Editing a minibinder against Leptospira interrogans Gam-like protein

Target, Gam-like protein: MFGNVDTVRERFALSEKQLDEISKINEKHKKEHLKWLQKISPIEIKLEGLLMEPNVDLVKIRKLLVEIGKYSAEIRINQISHRLAIEKVLTQDQKSKIKEQRPESKFPVNLFSPERIILPIQGILH

Starting binder: MNALELEKMNIPELVKLLDETEAKIEEEAKGNGTEEQYERDVDLFFMIIGEGVKKILKKEKEEAAA

In silico complex, binder last:
Amino acid sequence: MFGNVDTVRERFALSEKQLDEISKINEKHKKEHLKWLQKISPIEIKLEGLLMEPNVDLVKIRKLLVEIGKYSAEIRINQISHRLAIEKVLTQDQKSKIKEQRPESKFPVNLFSPERIILPIQGILH
Amino acid sequence: MNALELEKMNIPELVKLLDETEAKIEEEAKGNGTEEQYERDVDLFFMIIGEGVKKILKKEKEEAAA
Repeated sequence: MFGNVDTVRERFALSEKQLDEISKINEKHKKEHLKWLQKISPIEIKLEGLLMEPNVDLVKIRKLLVEIGKYSAEIRINQISHRLAIEKVLTQDQKSKIKEQRPESKFPVNLFSPERIILPIQGILH
Repeated sequence: MNALELEKMNIPELVKLLDETEAKIEEEAKGNGTEEQYERDVDLFFMIIGEGVKKILKKEKEEAAA
């Protein structure tokens, strides 16, 4: 049972200042995420409607897919920015508490490694 | 899992999800997953940290007011 333990604070040994900074980063991330989701949702509904028409208009569908891609990129930028912002708050010692990358790994396991590779933008949103 | 879904979770649920997400990242890094799964789980890992911190501060404010 983890209900009475501050595991995130303890796992990283966070100071009060770091808690405040990460909380602000979290709030900014959530506001930006909601903003972009709110722009995508009506476009997805319109796309579904166009796909159900007797004569599917591929020109209109293409335009909608391009707009979805634009907002999807903004969501990805927000996710990357959030990750980088948290990294900036943590000390090097705190980051070392995360399991380090092993040579046989396909992707970095140490999420704070300088050789971390930014992966391709996903086509499906969370 | 997105930020809105995380907001509904309590601290024990977030800690469990953090542990599960870290374990998934380790398996995906060995090749037991796709790049897309890995990317999503990495993003989720950092989102859980943020939401976990927010709930810690909220709990502290509630305890101080008691």

All structures and binding effects here are computed, and none has been checked by experiment.

1. L57A, in the binder's third helix, is predicted to impair binding relative to the starting design. The leucine rests against target L19, and the variant cannot be placed reliably on the target. Alanine is probably too short to cover that hydrophobic spot.

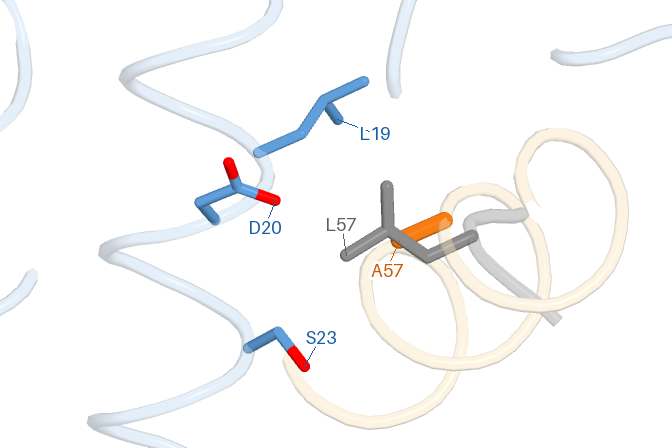
L57A overlaid on the earlier pose near target L19, D20 and S23, with the old side chain gray, the new one orange and target residues blue. Throughout, dashed lines are the polar contacts of just the one model drawn; the discussion ignores those that don't recur across predictions.

2. With V15I+F46L, in helices 2 and 3, predicted binding is reduced. Binder V15 meets target T7, while F46 lies against target R83, I86, L111 and F112. The variant's pose is uncertain. Losing the broad aromatic ring is a plausible cause, though this pair does not isolate it.

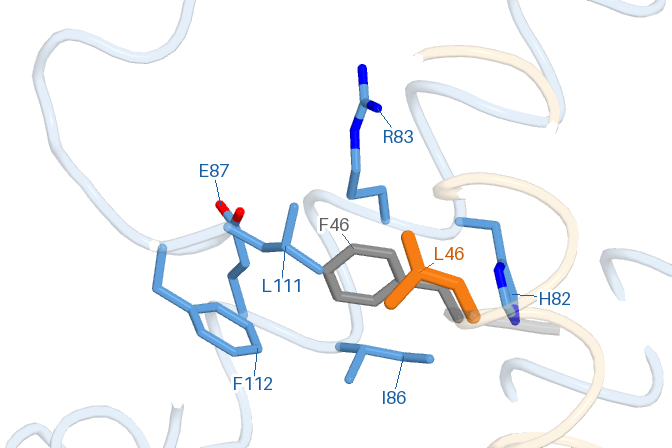
F46L on the earlier pose, among target R83, I86, L111 and F112.

3. E39G+R40P+F46L, all in helix 3, is computed to be unfavorable, and no dependable pose emerges. Besides removing the ring again, it removes binder E39's salt bridge to target R76. Glycine and proline also tend to destabilize helices, so any of the three could contribute.

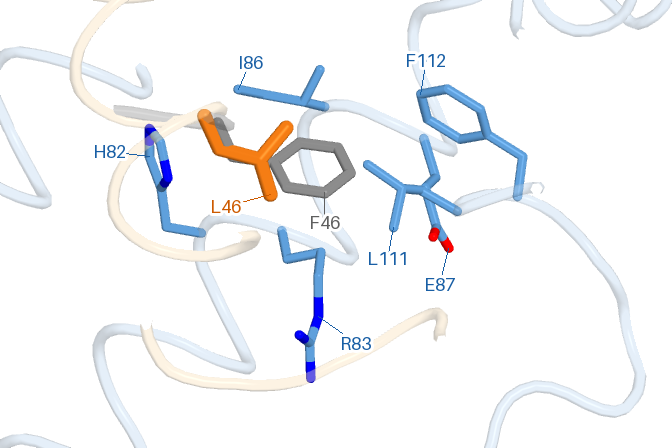
F46L superimposed on the earlier pose beside target H82, R83, I86 and E87.

4. V15I+E39Q is predicted to improve binding and becomes the running best. Binder I15 reaches target D6 as well as T7. Q39 trades the salt bridge with target R76 for a hydrogen bond to target R83 and contact with L119, and binder F45 gains target F12. Either edit could be helping.

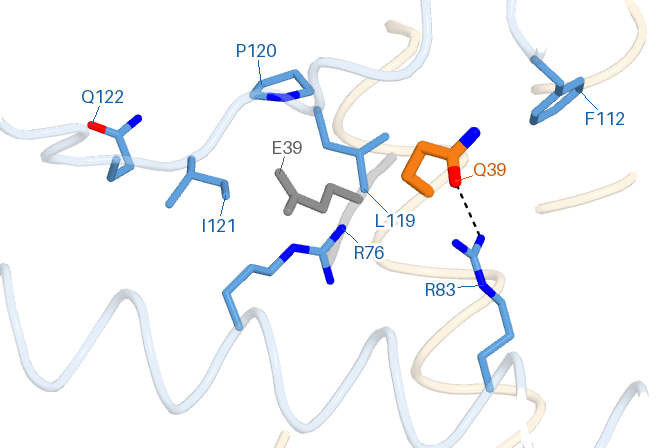
E39Q with target R76, R83 and L119.

5. N2T, in the binder's N-terminal loop, sharply reduces predicted binding. The asparagine only grazes target H33, yet the variant has no convincing placement. So light a contact does not explain a loss this large.

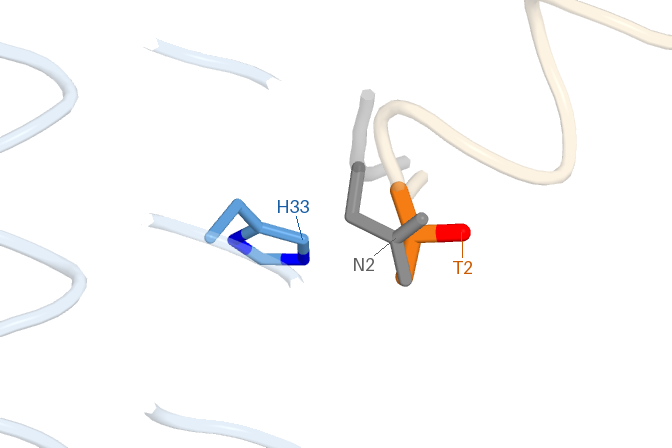
N2T on the earlier pose, next to target H33.

6. T34Y+M47T+G50L, spanning a loop and helix 3, is computed to be strongly unfavorable, leaving the pose unresolved. The original residues make only light contacts: T34 with target K106, M47 with target N26, Q79 and H82, and G50 with target I22, N26 and I86. Leucine may crowd a spot where glycine allows close approach, but the effects cannot be separated.

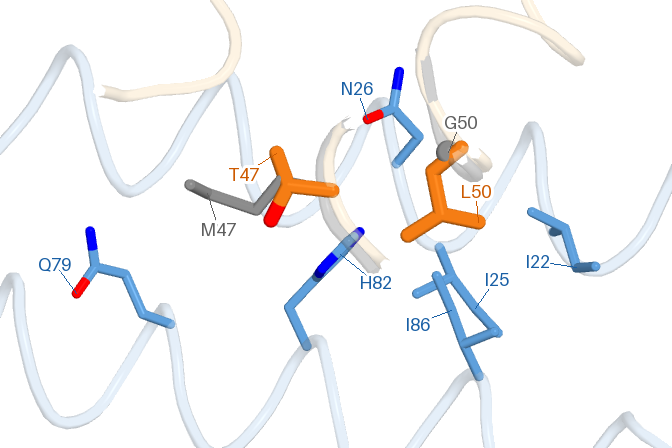
G50L and M47T on the earlier pose, with target I22, N26, Q79, H82 and I86.

7. I49E, in helix 3, is predicted to impair binding severely. The isoleucine sits against target V8 and F12, and the variant finds no reliable fit. The likely cost is burying a carboxylate against nonpolar side chains.

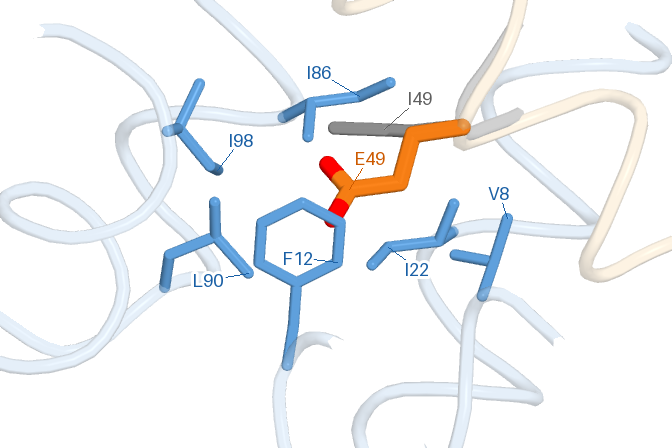
I49E on the earlier pose, facing target V8, F12, I22 and I98.

8. K58E, in helix 3, greatly improves predicted binding and is carried forward. Neither side chain holds a consistent contact with the target, so contacts do not explain the gain. Longer-range electrostatics or an effect on the binder's own helix are possibilities.

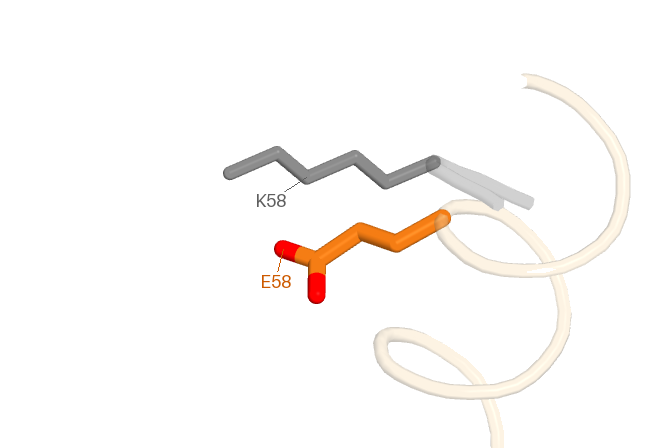
K58E, with no target residue near enough to draw.

9. I15V restores the original helix 2 residue, and predicted binding is much reduced. Valine keeps target D6 but loses T7, although binder A3 and L4 pick up target H33 and L37. This reversal isolates position 15 and suggests that isoleucine's extra reach matters.

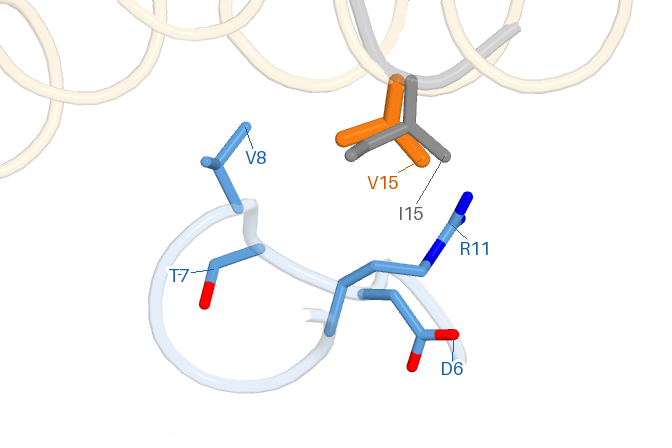
I15V beside target D6, T7, V8 and R11.

10. I15E leaves predicted binding essentially unchanged, so I15 stays. Glutamate contacts target V5 and T7 and hydrogen-bonds to the V8 backbone. Binder E22 gains a salt bridge to target R11, while binder I56 loses target T7. A polar residue apparently serves here too, given enough length.

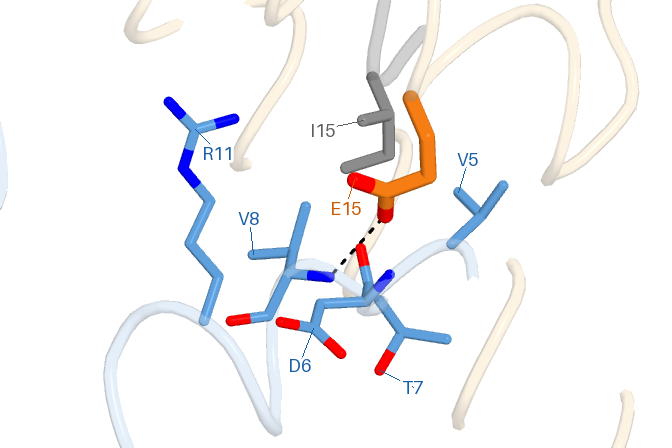
I15E alongside target V5, T7 and V8.

11. A29S+F45Y+F46Q, across helices 2 and 3, is computed to be highly unfavorable. Binder F45 had engaged target F12 and I98, and F46 target R83, I86, E87, I98 and F112. In a different pose, their replacements merely brush target P42 and Q38, and S29 lacks alanine's faint contact with target R102. Added polarity probably disrupts the hydrophobic center, though no edit is isolated.

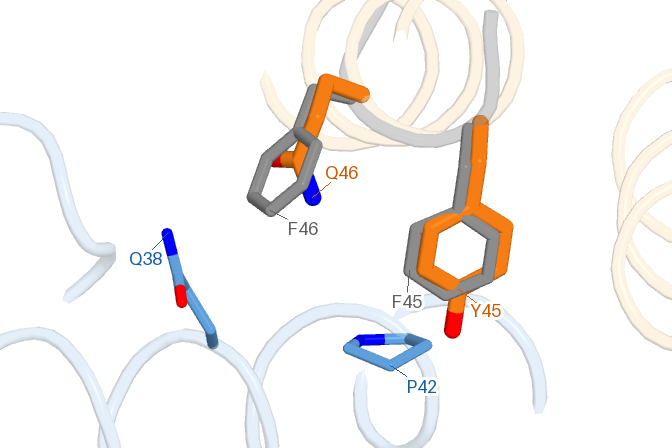
F46Q and F45Y near target Q38 and P42, with the old binder overlaid on the new pose.

12. For D19E+E28L, both in helix 2, predicted binding is greatly reduced. Binder position 19 loses its salt bridge to target R11 despite keeping its charge, and position 28 loses a backbone hydrogen bond with target R102. The pose shifts, bringing binder E35 and Y38 against target F107. Salt-bridge geometry may matter, but E28L could equally be responsible.

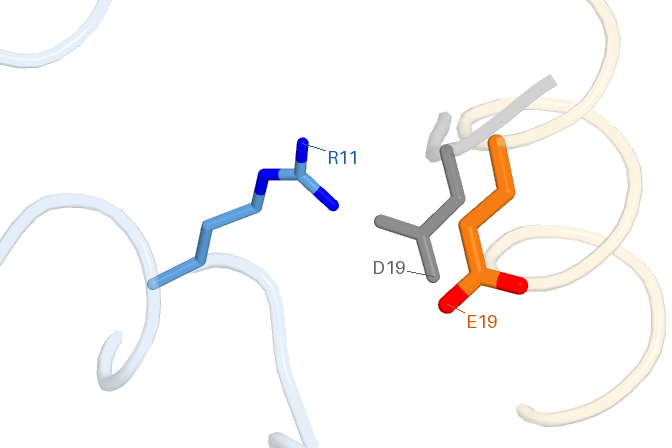
D19E with target R11.

13. K54Q, in helix 3, is computed to be favorable and joins the running best. Lysine forms a salt bridge with target E27 but sits close to the positive target K30. Glutamine hydrogen-bonds to target N26, E27 and K30, suggesting that a neutral amide suits this patch of mixed charge.

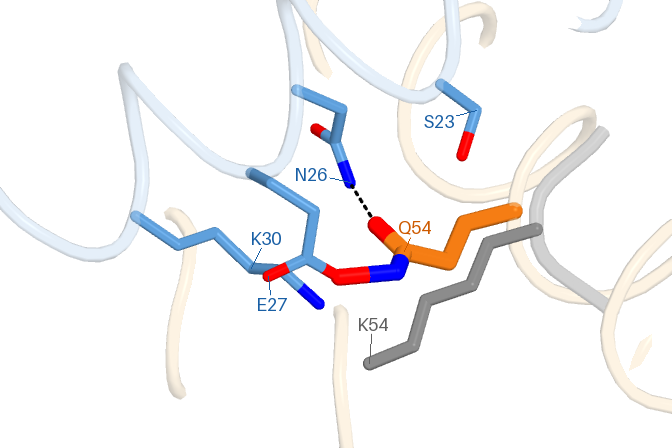
K54Q facing target N26, E27 and K30.

14. L18Q, in helix 2, is predicted to impair binding. Leucine lightly contacts target V8, R11 and F12, whereas glutamine skims target P114 in a shifted pose. Binder E7 gains packing with target K30, but I15 loses target D6 and T7, and D19 its bridge to target R11. The leucine may help seat this helix.

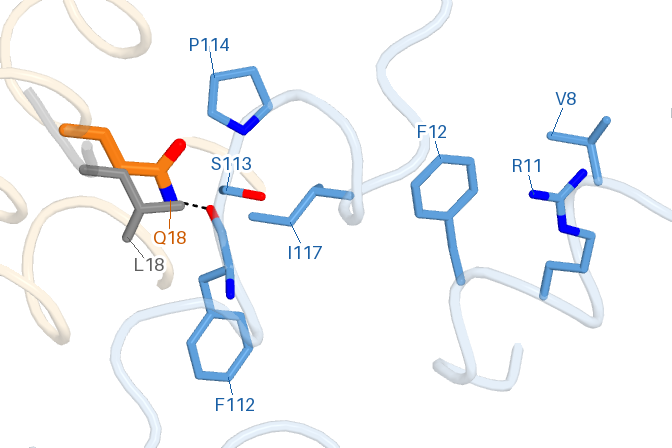
L18Q with target V8, R11, F12 and P114.

15. With N2D+E26Q+F45L, predicted binding is improved, and all three edits are kept. The pose shifts: D2 in the loop hydrogen-bonds to target H33, Q26 in helix 2 does so to target E100, and L45 in helix 3 meets target I98 instead of F12 and L111. Binder A3 and I49 gain target H33 and I98, while E35 loses a salt bridge to target R116. Better charge matching may help, but the credit cannot be divided.

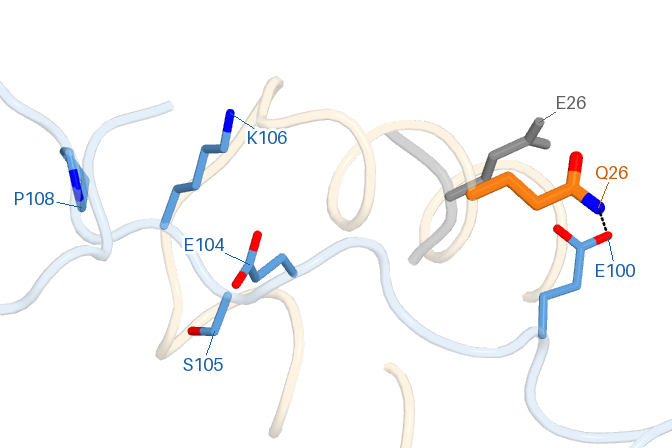
E26Q near target E100, E104 and S105.

16. Q26Y, in helix 2, is computed to be about neutral and is not adopted. Tyrosine gives up the hydrogen bond to target E100 and only skirts Q101, which suggests that bond is dispensable.

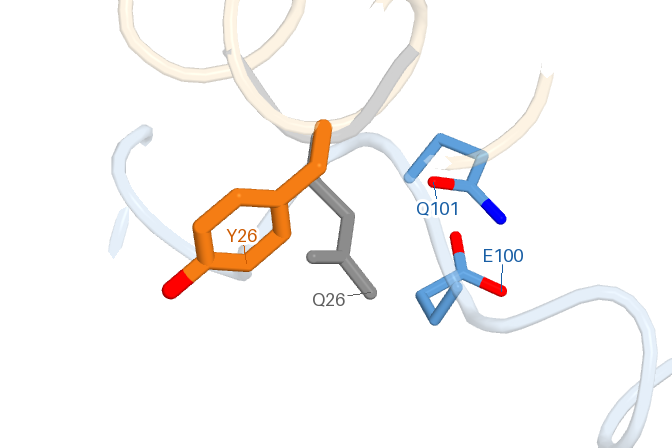
Q26Y beside target E100 and Q101.

17. After L4S, in helix 1, predicted binding is about the same, and L4 remains. Leucine leans on target L37, while serine scarcely reaches H33 or L37. Binder Q26 also loses its packing against target E100. Both contacts appear to contribute little.

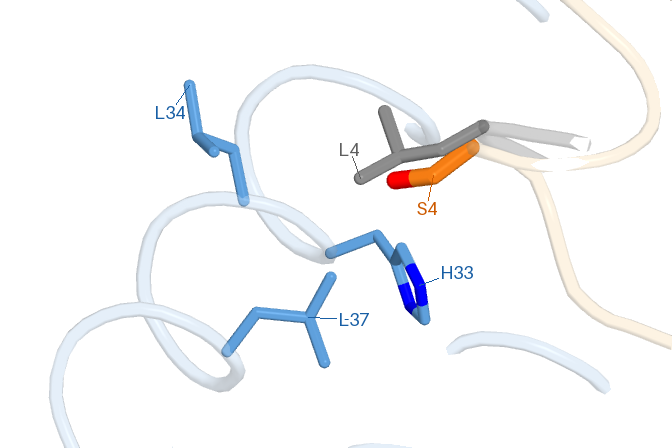
L4S with target H33, L34 and L37.

18. E22R+Q26A+A29L, all in helix 2, is predicted to impair binding heavily, with no trustworthy pose. Binder E22 had lightly contacted target R11 and F12, and A29 target R102 and P103. Since Q26Y tolerates losing the bond to target E100, repulsion between binder R22 and target R11, or crowding by the new leucine, seems a likelier cause.

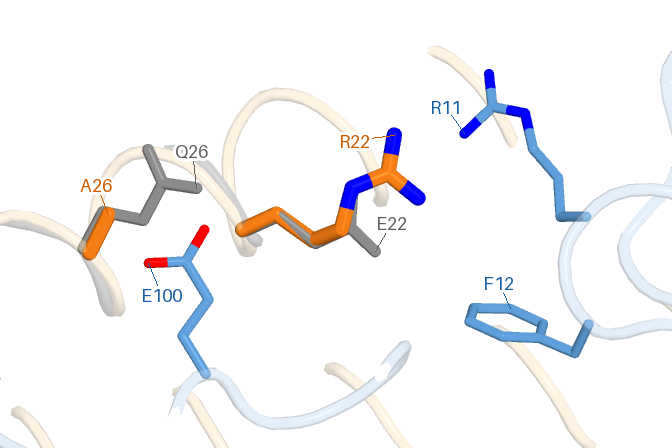
E22R and Q26A on the earlier pose, with target R11, F12 and E100.

19. Y38E+L57E, in helix 3, leaves predicted binding roughly unchanged, and the running best stands. Binder position 38 loses target R102, and Q26 its packing with target E100. E57 still lies against target L19 and adds S23 and a hydrogen bond to the D20 backbone, despite that residue's like charge. Together with L57A, this suggests length matters more than hydrophobicity here.

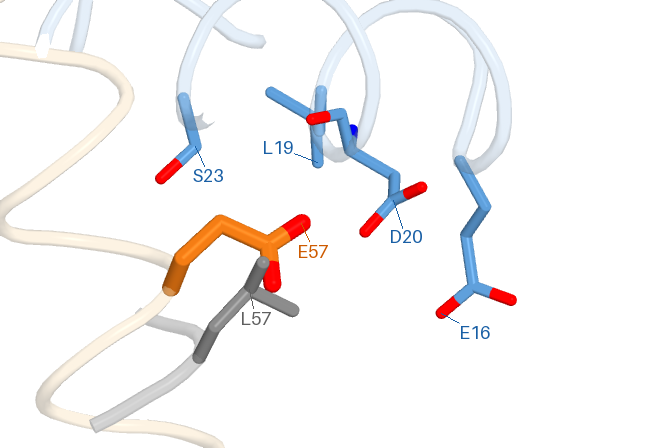
L57E among target E16, L19, D20 and S23.

The best design overall is variant 15, which carries N2D+V15I+E26Q+E39Q+F45L+K54Q+K58E. Its interface is modeled with confidence, and its predicted binding is greatly improved over the start.

Final binder: MDALELEKMNIPELIKLLDETEAKIQEEAKGNGTEEQYQRDVDLLFMIIGEGVQKILEKEKEEAAA

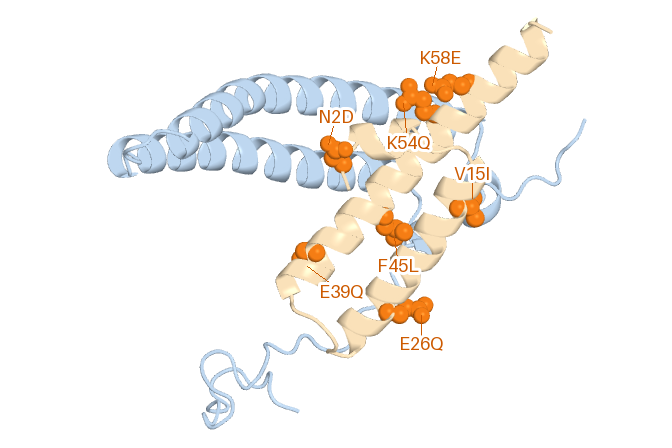
The final complex, with the target pale blue, the binder pale orange and side chains changed from the start as orange spheres.

The predictions favor a hydrophobic face on binder helix 3: F46 against target R83, I86, E87 and I98, I49 against target F12 and I98, and L45, M47 and V53 alongside. Positions 15 and 57 seem to need enough length to reach the target, with glutamate tolerated at both, while position 18 favors leucine over glutamine.

Around that face, the favored design pairs acidic binder residues with basic target ones: E7 and E51 with K30, D19 with R11, D43 with R76 and R83, and E60 with R9. The predictions also prefer a neutral amide at binder position 54 and glutamate over lysine at 58, even without a direct contact. Positions 4 and 26 look more forgiving.

They argue against charge at binder position 49, alanine at 57, valine at 15 and threonine at 2. Replacing F46, enlarging G50 and putting helix breakers in helix 3 also look risky, though that evidence comes only from combined edits.